# Design review: a nanobody against phosphoribosyl-AMP cyclohydrolase

Target, bacterial phosphoribosyl-AMP cyclohydrolase: MENIKINNLKYDSNGLIPTVVQERETKEILMVAYSNKESLEMTIKNKFGYFWSRSKNKLWKKGETSGNLLKLFNIYTDCDNDTLIFEVELQGSAACHTGSRSCFFKKIEE

Starting nanobody, numbered sequentially along the chain: EVQLVESGGGLVQAGGSLGLSCSASGLTFSSYSMGWYRQAPGKQREFVARINDSGYILYADTVKGRFTISRDNAKNTVYLQMNSLKPEDTAVYYCSSSNVGTERYWGQGTLVTVSS

Backbone model:
């Protein structure tokens, strides 16, 4: 396994990197959000998912109010260092603010 | 030294029930995610169920509705109640424990055989 430092990640022009959140045991994709350096450092330090809100331009801890925390086990990047996976154990019933376990519940019709 | 010891395996007829337990020692049990995995002959070990330190439970799709995982933090024990057993549930069942920053620990396994 190749180890990559967070300073070597390829952030976009706004200092952001897309971050996929995946259930550790089943590999289910739970949600996608954005990280910046600050949120990623908080995630690594605290072992819970922190992200950067593009709309509110601030740091946020997923599940801080609801209790649906994302307990962090591993972080991976892709071959180009421009996308992250957070491998997590979801600490509640829902990763989505709508109450569903995964945010990916709407199927696109052709 | 972390030790996980499974018990309760045996032979059961299809449609029957069996309860497994796993006693843990050498760890702060309440802070660990506890789980059950199984391995049939010639197959890879597969996830069955997990109960994390917050009490939230996850099941593999193949066992939902038939298996129930629970834990008793006072007894350092995790349980798996298996109902409506099928021949394809035949496997060695392993207890597992994990926490951030540690390796996953495994028990020695207990054999469950479901005859048709």
């Amino acid at each position: 396994m190749e180890n990559i430092k967070i300073n070597n990640l390829k952030y976009d022009s706004n200092g952001l990197i897309p971050t996929v959140v995946q259930e550790r045991e089943t590999k289910e994709i739970l949600m996608v959000a954005y990280s910046n350096k600050e949120s990623l450092e908080m995630t690594i330090k605290n072992k819970f998912g922190y992200f950067w809100s593009r709309s509110k331009n601030k740091l946020w801890k997923k599940g801080e109010t609801s209790g649906n925390l994302l307990k962090l086990f591993n972080i991976y990047t892709d071959c180009d260092n421009d996308t992250l996976i957070f491998e997590v154990e979801l600490q509640g019933s829902a990763a989505c603010h709508t109450g569903s376990r995964s945010c990916f519940f709407k199927k696109i019709e052709e | 030294e972390v030790q996980l010891v499974e018990s309760g395996g045996g032979l059961v007829q299809a449609g029957g029930s069996l309860g497994l337990s796993c006693s843990a020692s050498g760890l702060t049990f309440s802070s660990y995610s506890m789980g059950w995995y199984r391995q049939a002959p010639g197959k890879q070990r597969e996830f069955v169920a997990r109960i994390n330190d917050s009490g939230y439970i996850l099941y593999a799709d193949t066992v939902k509705g038939r298996f129930t995982i629970s834990r008793d933090n006072a007894k350092n024990t995790v349980y798996l109640q298996m109902n409506s057993l099928k021949p394809e549930d035949t496997a060695v069942y392993y207890c597992s424990s994990s926490n951030v920053g540690t390796e996953r620990y495994w028990g020695q396994g207990t054999l469950v055989t479901v005859s048709s």

Nothing here has been assayed, so every structure and every effect on binding is a model's prediction.

## CDR2 and CDR3

Step 1. With Y56->E + V100->I, the binder likely ranks far below the starting design, which is the first template. In CDR2, Y56 lies against target Q91 and G92, while V100 in CDR3 rests on target K47, K71 and F73. The variant has no reliable pose, so the loss of an aromatic face cannot be separated from the added bulk at 100.

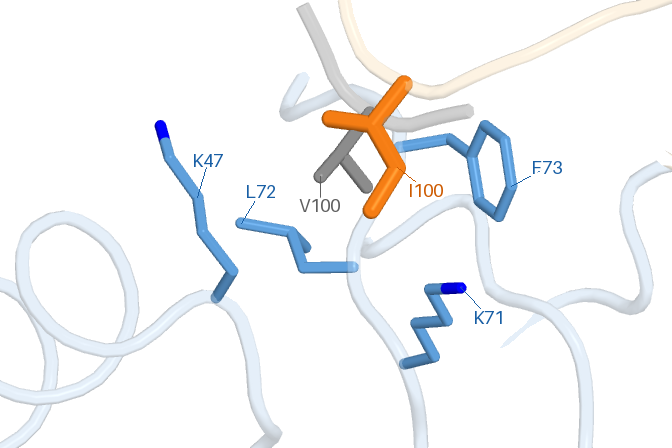
V100->I beside target K47, K71, L72 and F73, with the old side chain gray, the new one orange and the target's residues blue. Each close-up shows one of several predicted models, with close polar atoms joined by dashes; the text goes by what most predictions agree on, which may be fewer bonds.

Step 2. Provided Y56->W + L58->N is present, the predicted hold on the target loosens sharply. The ring at 56 grows, and a polar amide replaces the CDR2 leucine that lies against target E23 and E25. No dependable pose emerges to show which matters.

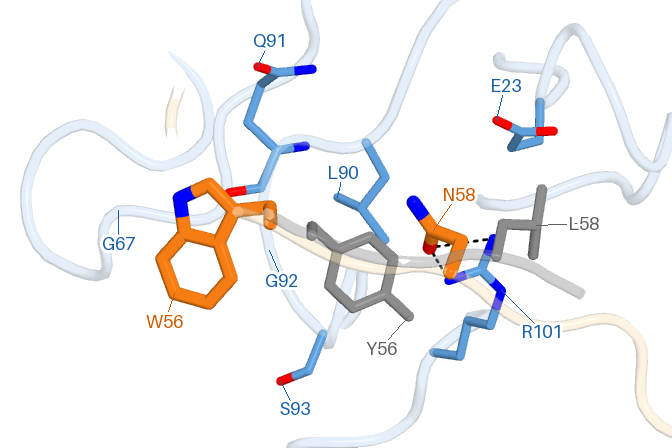
Y56->W + L58->N with target E23, Q91, G92 and S93.

Step 3. Binding is evaluated for S54->H + S98->I, which hurts it badly in the model. S54 in CDR2 only grazes target Q91, but S98 in CDR3 hydrogen-bonds to target R24. Isoleucine's side chain cannot make that bond, a possible cause that the uncertain pose leaves unconfirmed.

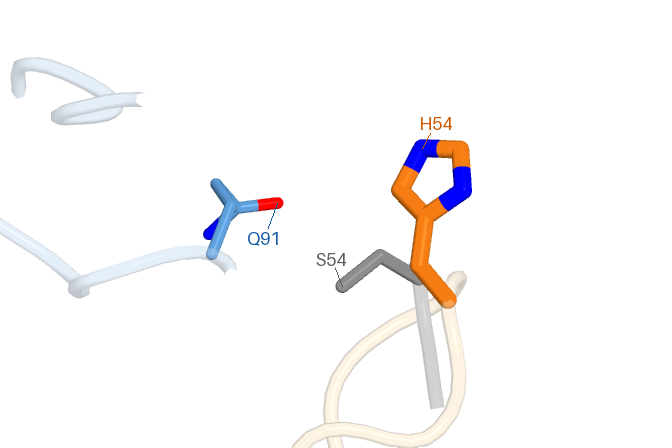
S54->H near target Q91, laid onto the earlier design's pose.

Step 4. Checked in silico, R50->T + S98->T looks like a major downgrade, with no convincing placement on the target. R50 in CDR2 forms salt bridges with target E23 and E89 and leans on target E25. Threonine keeps a hydroxyl at 98 but has neither charge nor reach at 50, making the latter the likelier problem.

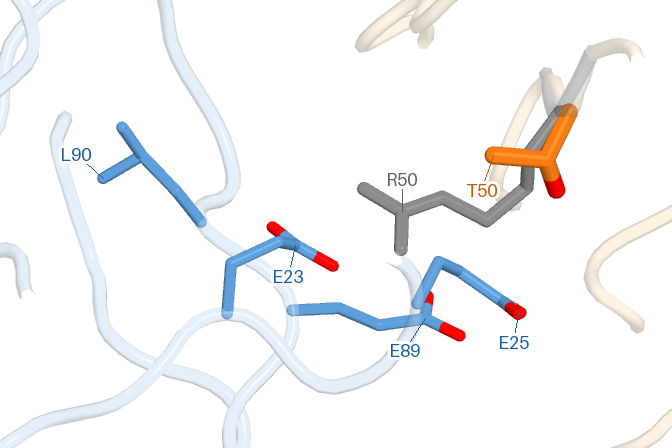
R50->T among target E23, E25 and E89, laid onto the earlier design's pose.

## Around the target's K71 and E89

Step 5. According to the structural model, D53->P + N99->Y decreases binding. D53 in CDR2 forms a salt bridge with target K71, whereas proline makes no lasting contact. In CDR3, Y99 gains a backbone hydrogen bond to that lysine, which N99 only brushes. This apparently cannot offset the losses, which include binder L58 on target E25 and binder V100 on target F73.

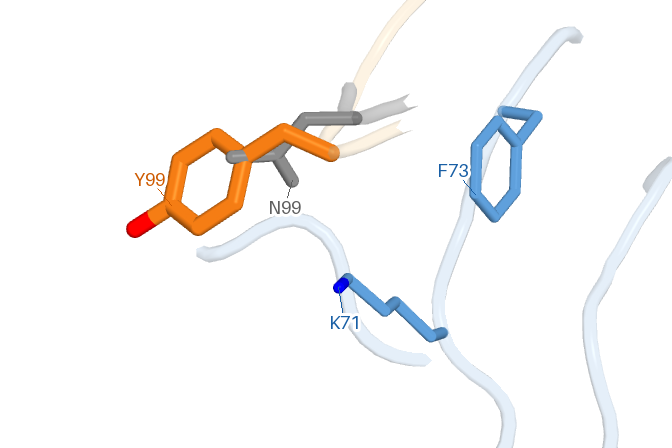
N99->Y beside target K71 and F73.

Step 6. Carrying D53->E + N99->Q, the binder probably binds no differently from the template, which stays. Glutamate preserves the salt bridge with target K71, though its charge now lies near target E89. Q99 remains peripheral, just skimming target F73.

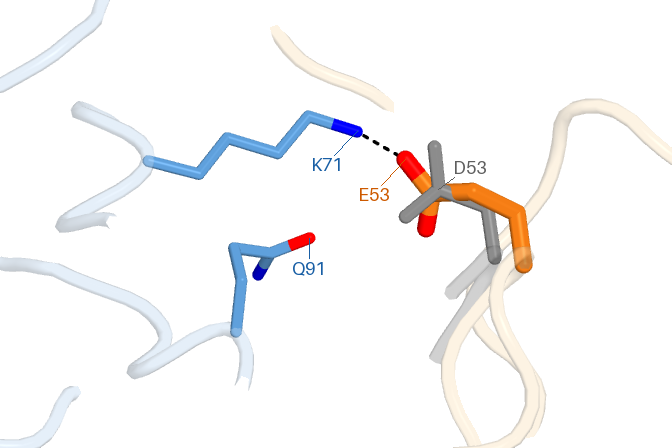
D53->E with target K71 and Q91.

Step 7. With R50->Y + N99->Q, the binder likely ranks far below the template, and it has no trustworthy pose. Q99 is tolerated in step 6, so suspicion falls on Y50, whose neutral ring cannot replace arginine's salt bridges to the target's glutamates.

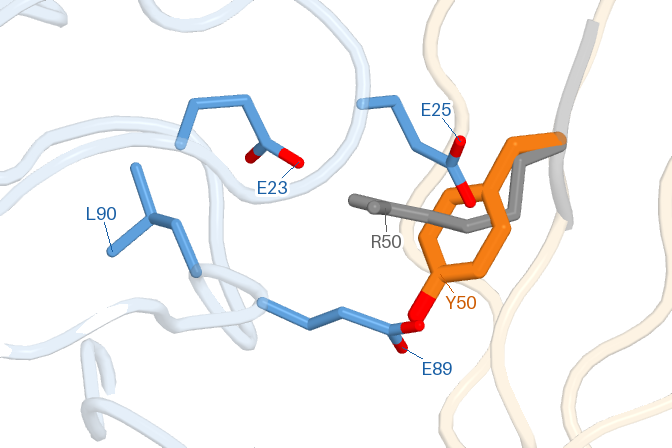
R50->Y among target E23, E25 and E89, laid onto the earlier design's pose.

Step 8. Provided S33->G + S54->P is present, the binder's hold is expected to loosen. Glycine removes the CDR1 hydroxyl that hydrogen-bonds to target E89. Neither new residue keeps a stable contact, and binder L58 leaves target E25. The missing bond and proline's constraint on CDR2 could each contribute.

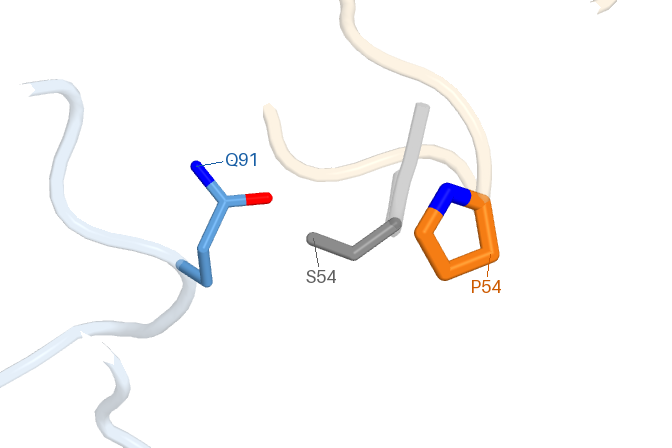
S54->P near target Q91.

## Along the target's Q91 loop

Step 9. When S54->T + Y56->R is evaluated, it hurts predicted binding. T54 meets target Q91 as lightly as serine does. R56 keeps the packing on target Q91 and G92 and hydrogen-bonds to the Q91 backbone, while binder N52 gains a bond to target E89. These contacts do not explain the decline.

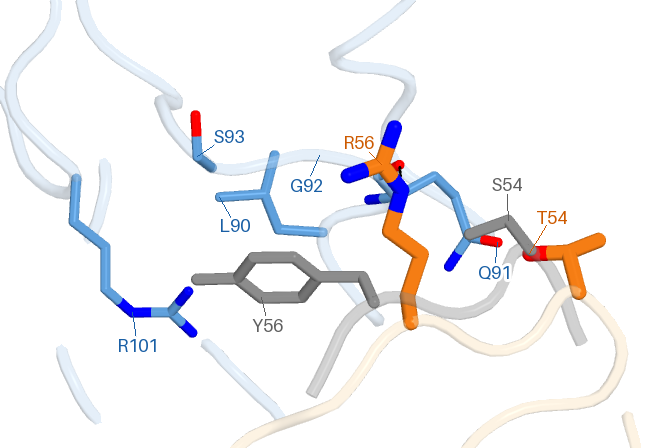
S54->T + Y56->R with target Q91, G92, S93 and R101.

Step 10. Checked in silico, S54->L + Y56->L looks like a wash, and the template stays. L54 settles against target Q91, and L56 covers target Q91 and G92 as tyrosine does. The salt bridge from binder D53 to target K71 disappears, perhaps cancelling any benefit from the extra packing.

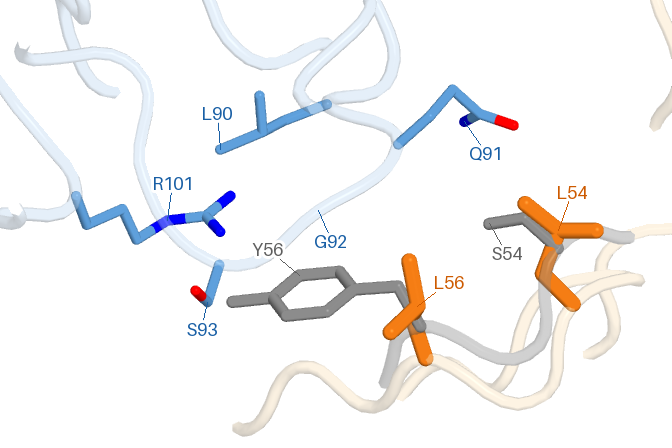
S54->L + Y56->L with target Q91, G92 and S93.

Step 11. According to the structural model, R50->W + Y56->L greatly decreases binding and leaves the pose unresolved. L56 is tolerated in step 10, which implicates W50. Small, polar and aromatic substitutes for R50 all accompany large losses, suggesting that the target's acidic patch needs a positive charge.

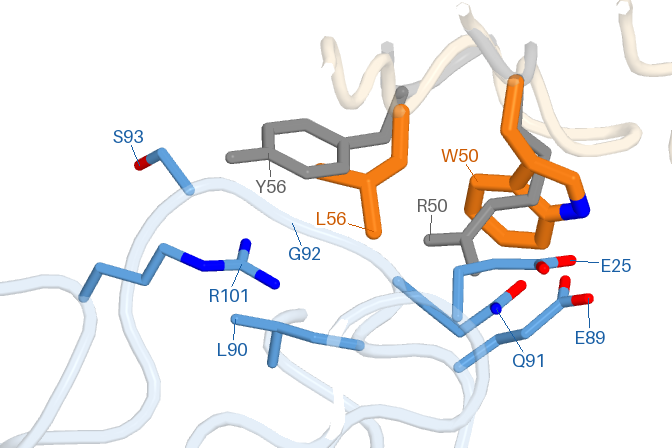
R50->W + Y56->L with target E25, E89, Q91 and G92, laid onto the earlier design's pose.

Step 12. Carrying Y56->W + L58->V, the binder is probably stronger than the template, and it takes over that role. The broader indole extends the packing from target Q91 and G92 to S93 and hydrogen-bonds to the Q91 backbone. V58 keeps target E23 and trades target E25 for T26. Step 2 also has W56 and differs only at 58, so valine appears to suit this spot far better than asparagine, plausibly because it preserves nonpolar packing.

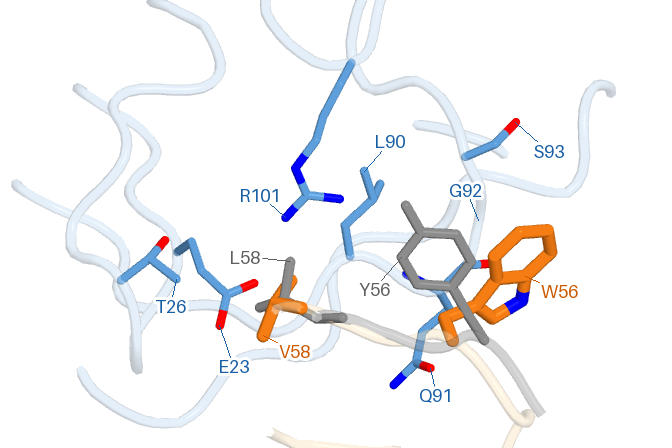
Y56->W + L58->V with target E23, T26, Q91, G92 and S93.

Step 13. With N52->D + N99->K, the binder likely ranks far below the new template. N52 in CDR2 hydrogen-bonds to target Q91 and the backbone of target L90. Aspartate loses these bonds and sets a negative charge near target E89, a plausible source of repulsion. K99, like the asparagine before it, hardly reaches target F73, and binder V58 comes away from target E23 and T26.

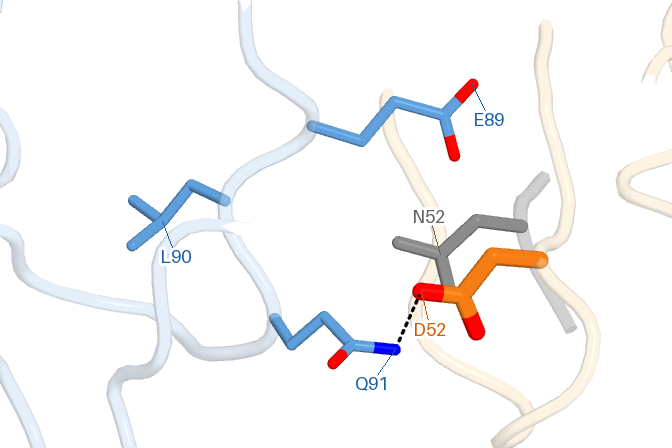
N52->D with target E89, L90 and Q91.

## The CDR3 face and its neighbors

Step 14. Provided S98->Q + V100->T is present, the predicted hold tightens, and this variant becomes the template. Q98 keeps the hydrogen bond to target R24 and is long enough to pack against both R24 and target F73. T100, similar in shape to valine, stays on target K47 and K71 and gives up F73, adding a hydrogen bond to the backbone of target L72. Either replacement may drive the gain, which comes even though binder D53 now sits near the like charge of target E89.

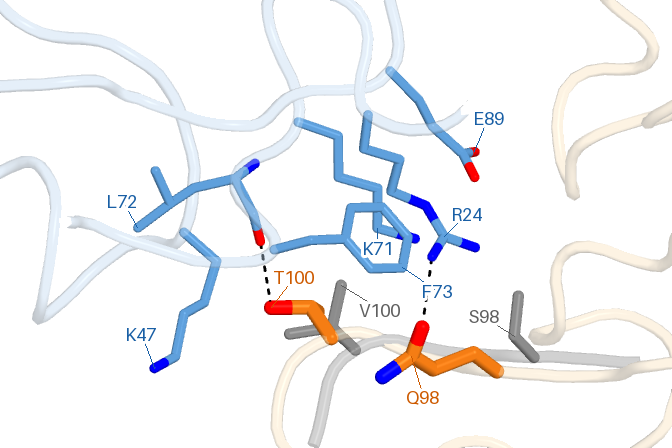
S98->Q + V100->T with target R24, K47, K71, L72 and F73.

Step 15. Evaluated in the model, S31->R + N52->P hurts binding severely and yields no credible pose. S31 in CDR1 sits at the fringe of target K71, where arginine could meet repulsion. Proline removes the amide that bonds N52 to target Q91 and may distort CDR2.

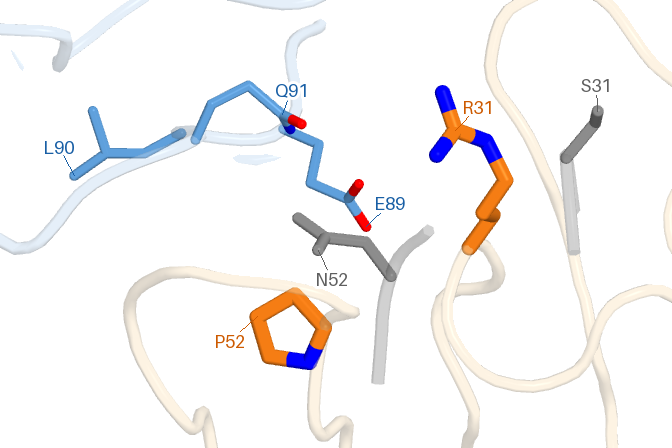
S31->R + N52->P with target E89, L90 and Q91.

Step 16. Checked in silico, W56->Y + V58->I looks like a downgrade. Tyrosine keeps target G92 and S93 and hydrogen-bonds to target R101, but surrenders the packing and backbone bond at target Q91. I58 keeps target E23 and shifts from T26 to E25, which binder R50 no longer leans on. Binder S54 moves its hydrogen bond to the Q91 backbone and packs there, apparently without making up the difference.

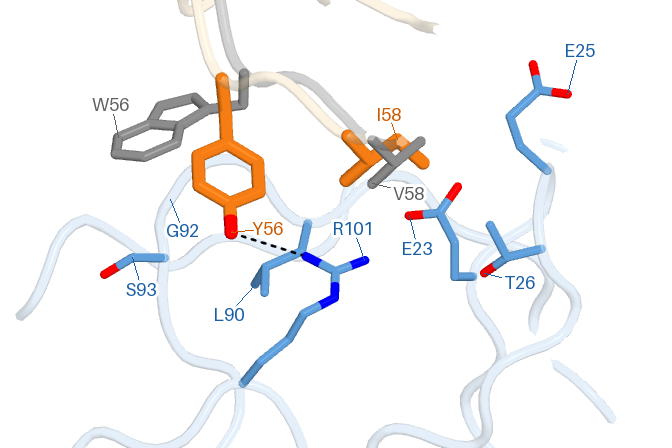
W56->Y + V58->I with target E23, E25, T26, G92, S93 and R101.

Step 17. According to the structural model, D53->N + T100->V decreases binding steeply, and the pose becomes unreliable. Asparagine cannot form the salt bridge with target K71, and valine's side chain cannot bond to the backbone of target L72. Valine works in earlier templates, so the neutralized 53, or the two losses together, may be responsible.

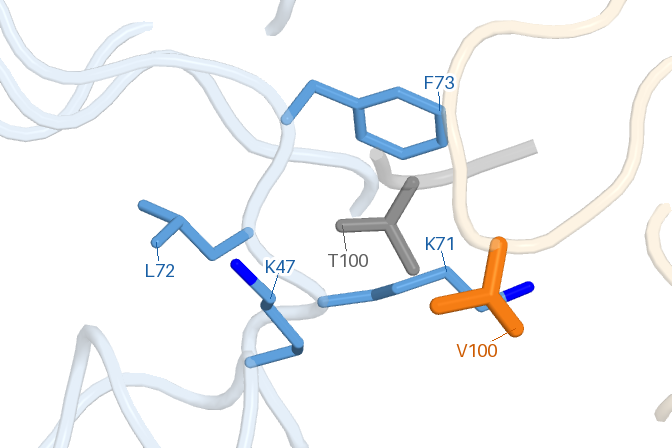
T100->V beside target K47, K71, L72 and F73.

## The whole interface

The best design is the template from step 14, carrying Y56->W + L58->V + S98->Q + V100->T. It is predicted to bind far better than the start, with moderate confidence in its interface.

Final nanobody: EVQLVESGGGLVQAGGSLGLSCSASGLTFSSYSMGWYRQAPGKQREFVARINDSGWIVYADTVKGRFTISRDNAKNTVYLQMNSLKPEDTAVYYCSSQNTGTERYWGQGTLVTVSS

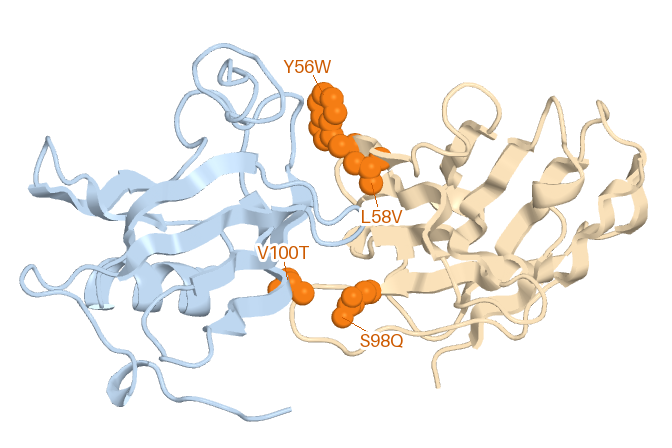
The final complex, with the target pale blue, the binder pale orange and the side chains that differ from the start as orange spheres.

The predictions favor a binder that answers the target's acidic patch with a long positive side chain, R50, bridging target E23 and E89. Binder S33 hydrogen-bonds to target E89, while target E25 takes a salt bridge from binder R104, a hydrogen bond from framework Y37 and packing from framework F47. These last three binder positions are never varied.

Along the target's Q91 loop, the models favor a broad ring that can donate a hydrogen bond, W56, supported by the neutral polar N52 and S54. A compact nonpolar V58 fits against target E23 and T26. Target K71 appears to prefer an acid at binder position 53, although step 10 shows that its salt bridge can lapse without a net loss. In CDR3, the favored pair is a long amide at 98, reaching target R24 and F73, and a small hydroxyl-bearing residue at 100, reaching the backbone of target L72.

The predictions argue against removing R50, an acid at 52, asparagine at 58, glycine at 33 and proline at 52 to 54. Because every step pairs two replacements, most of these cautions are inferences about which one matters.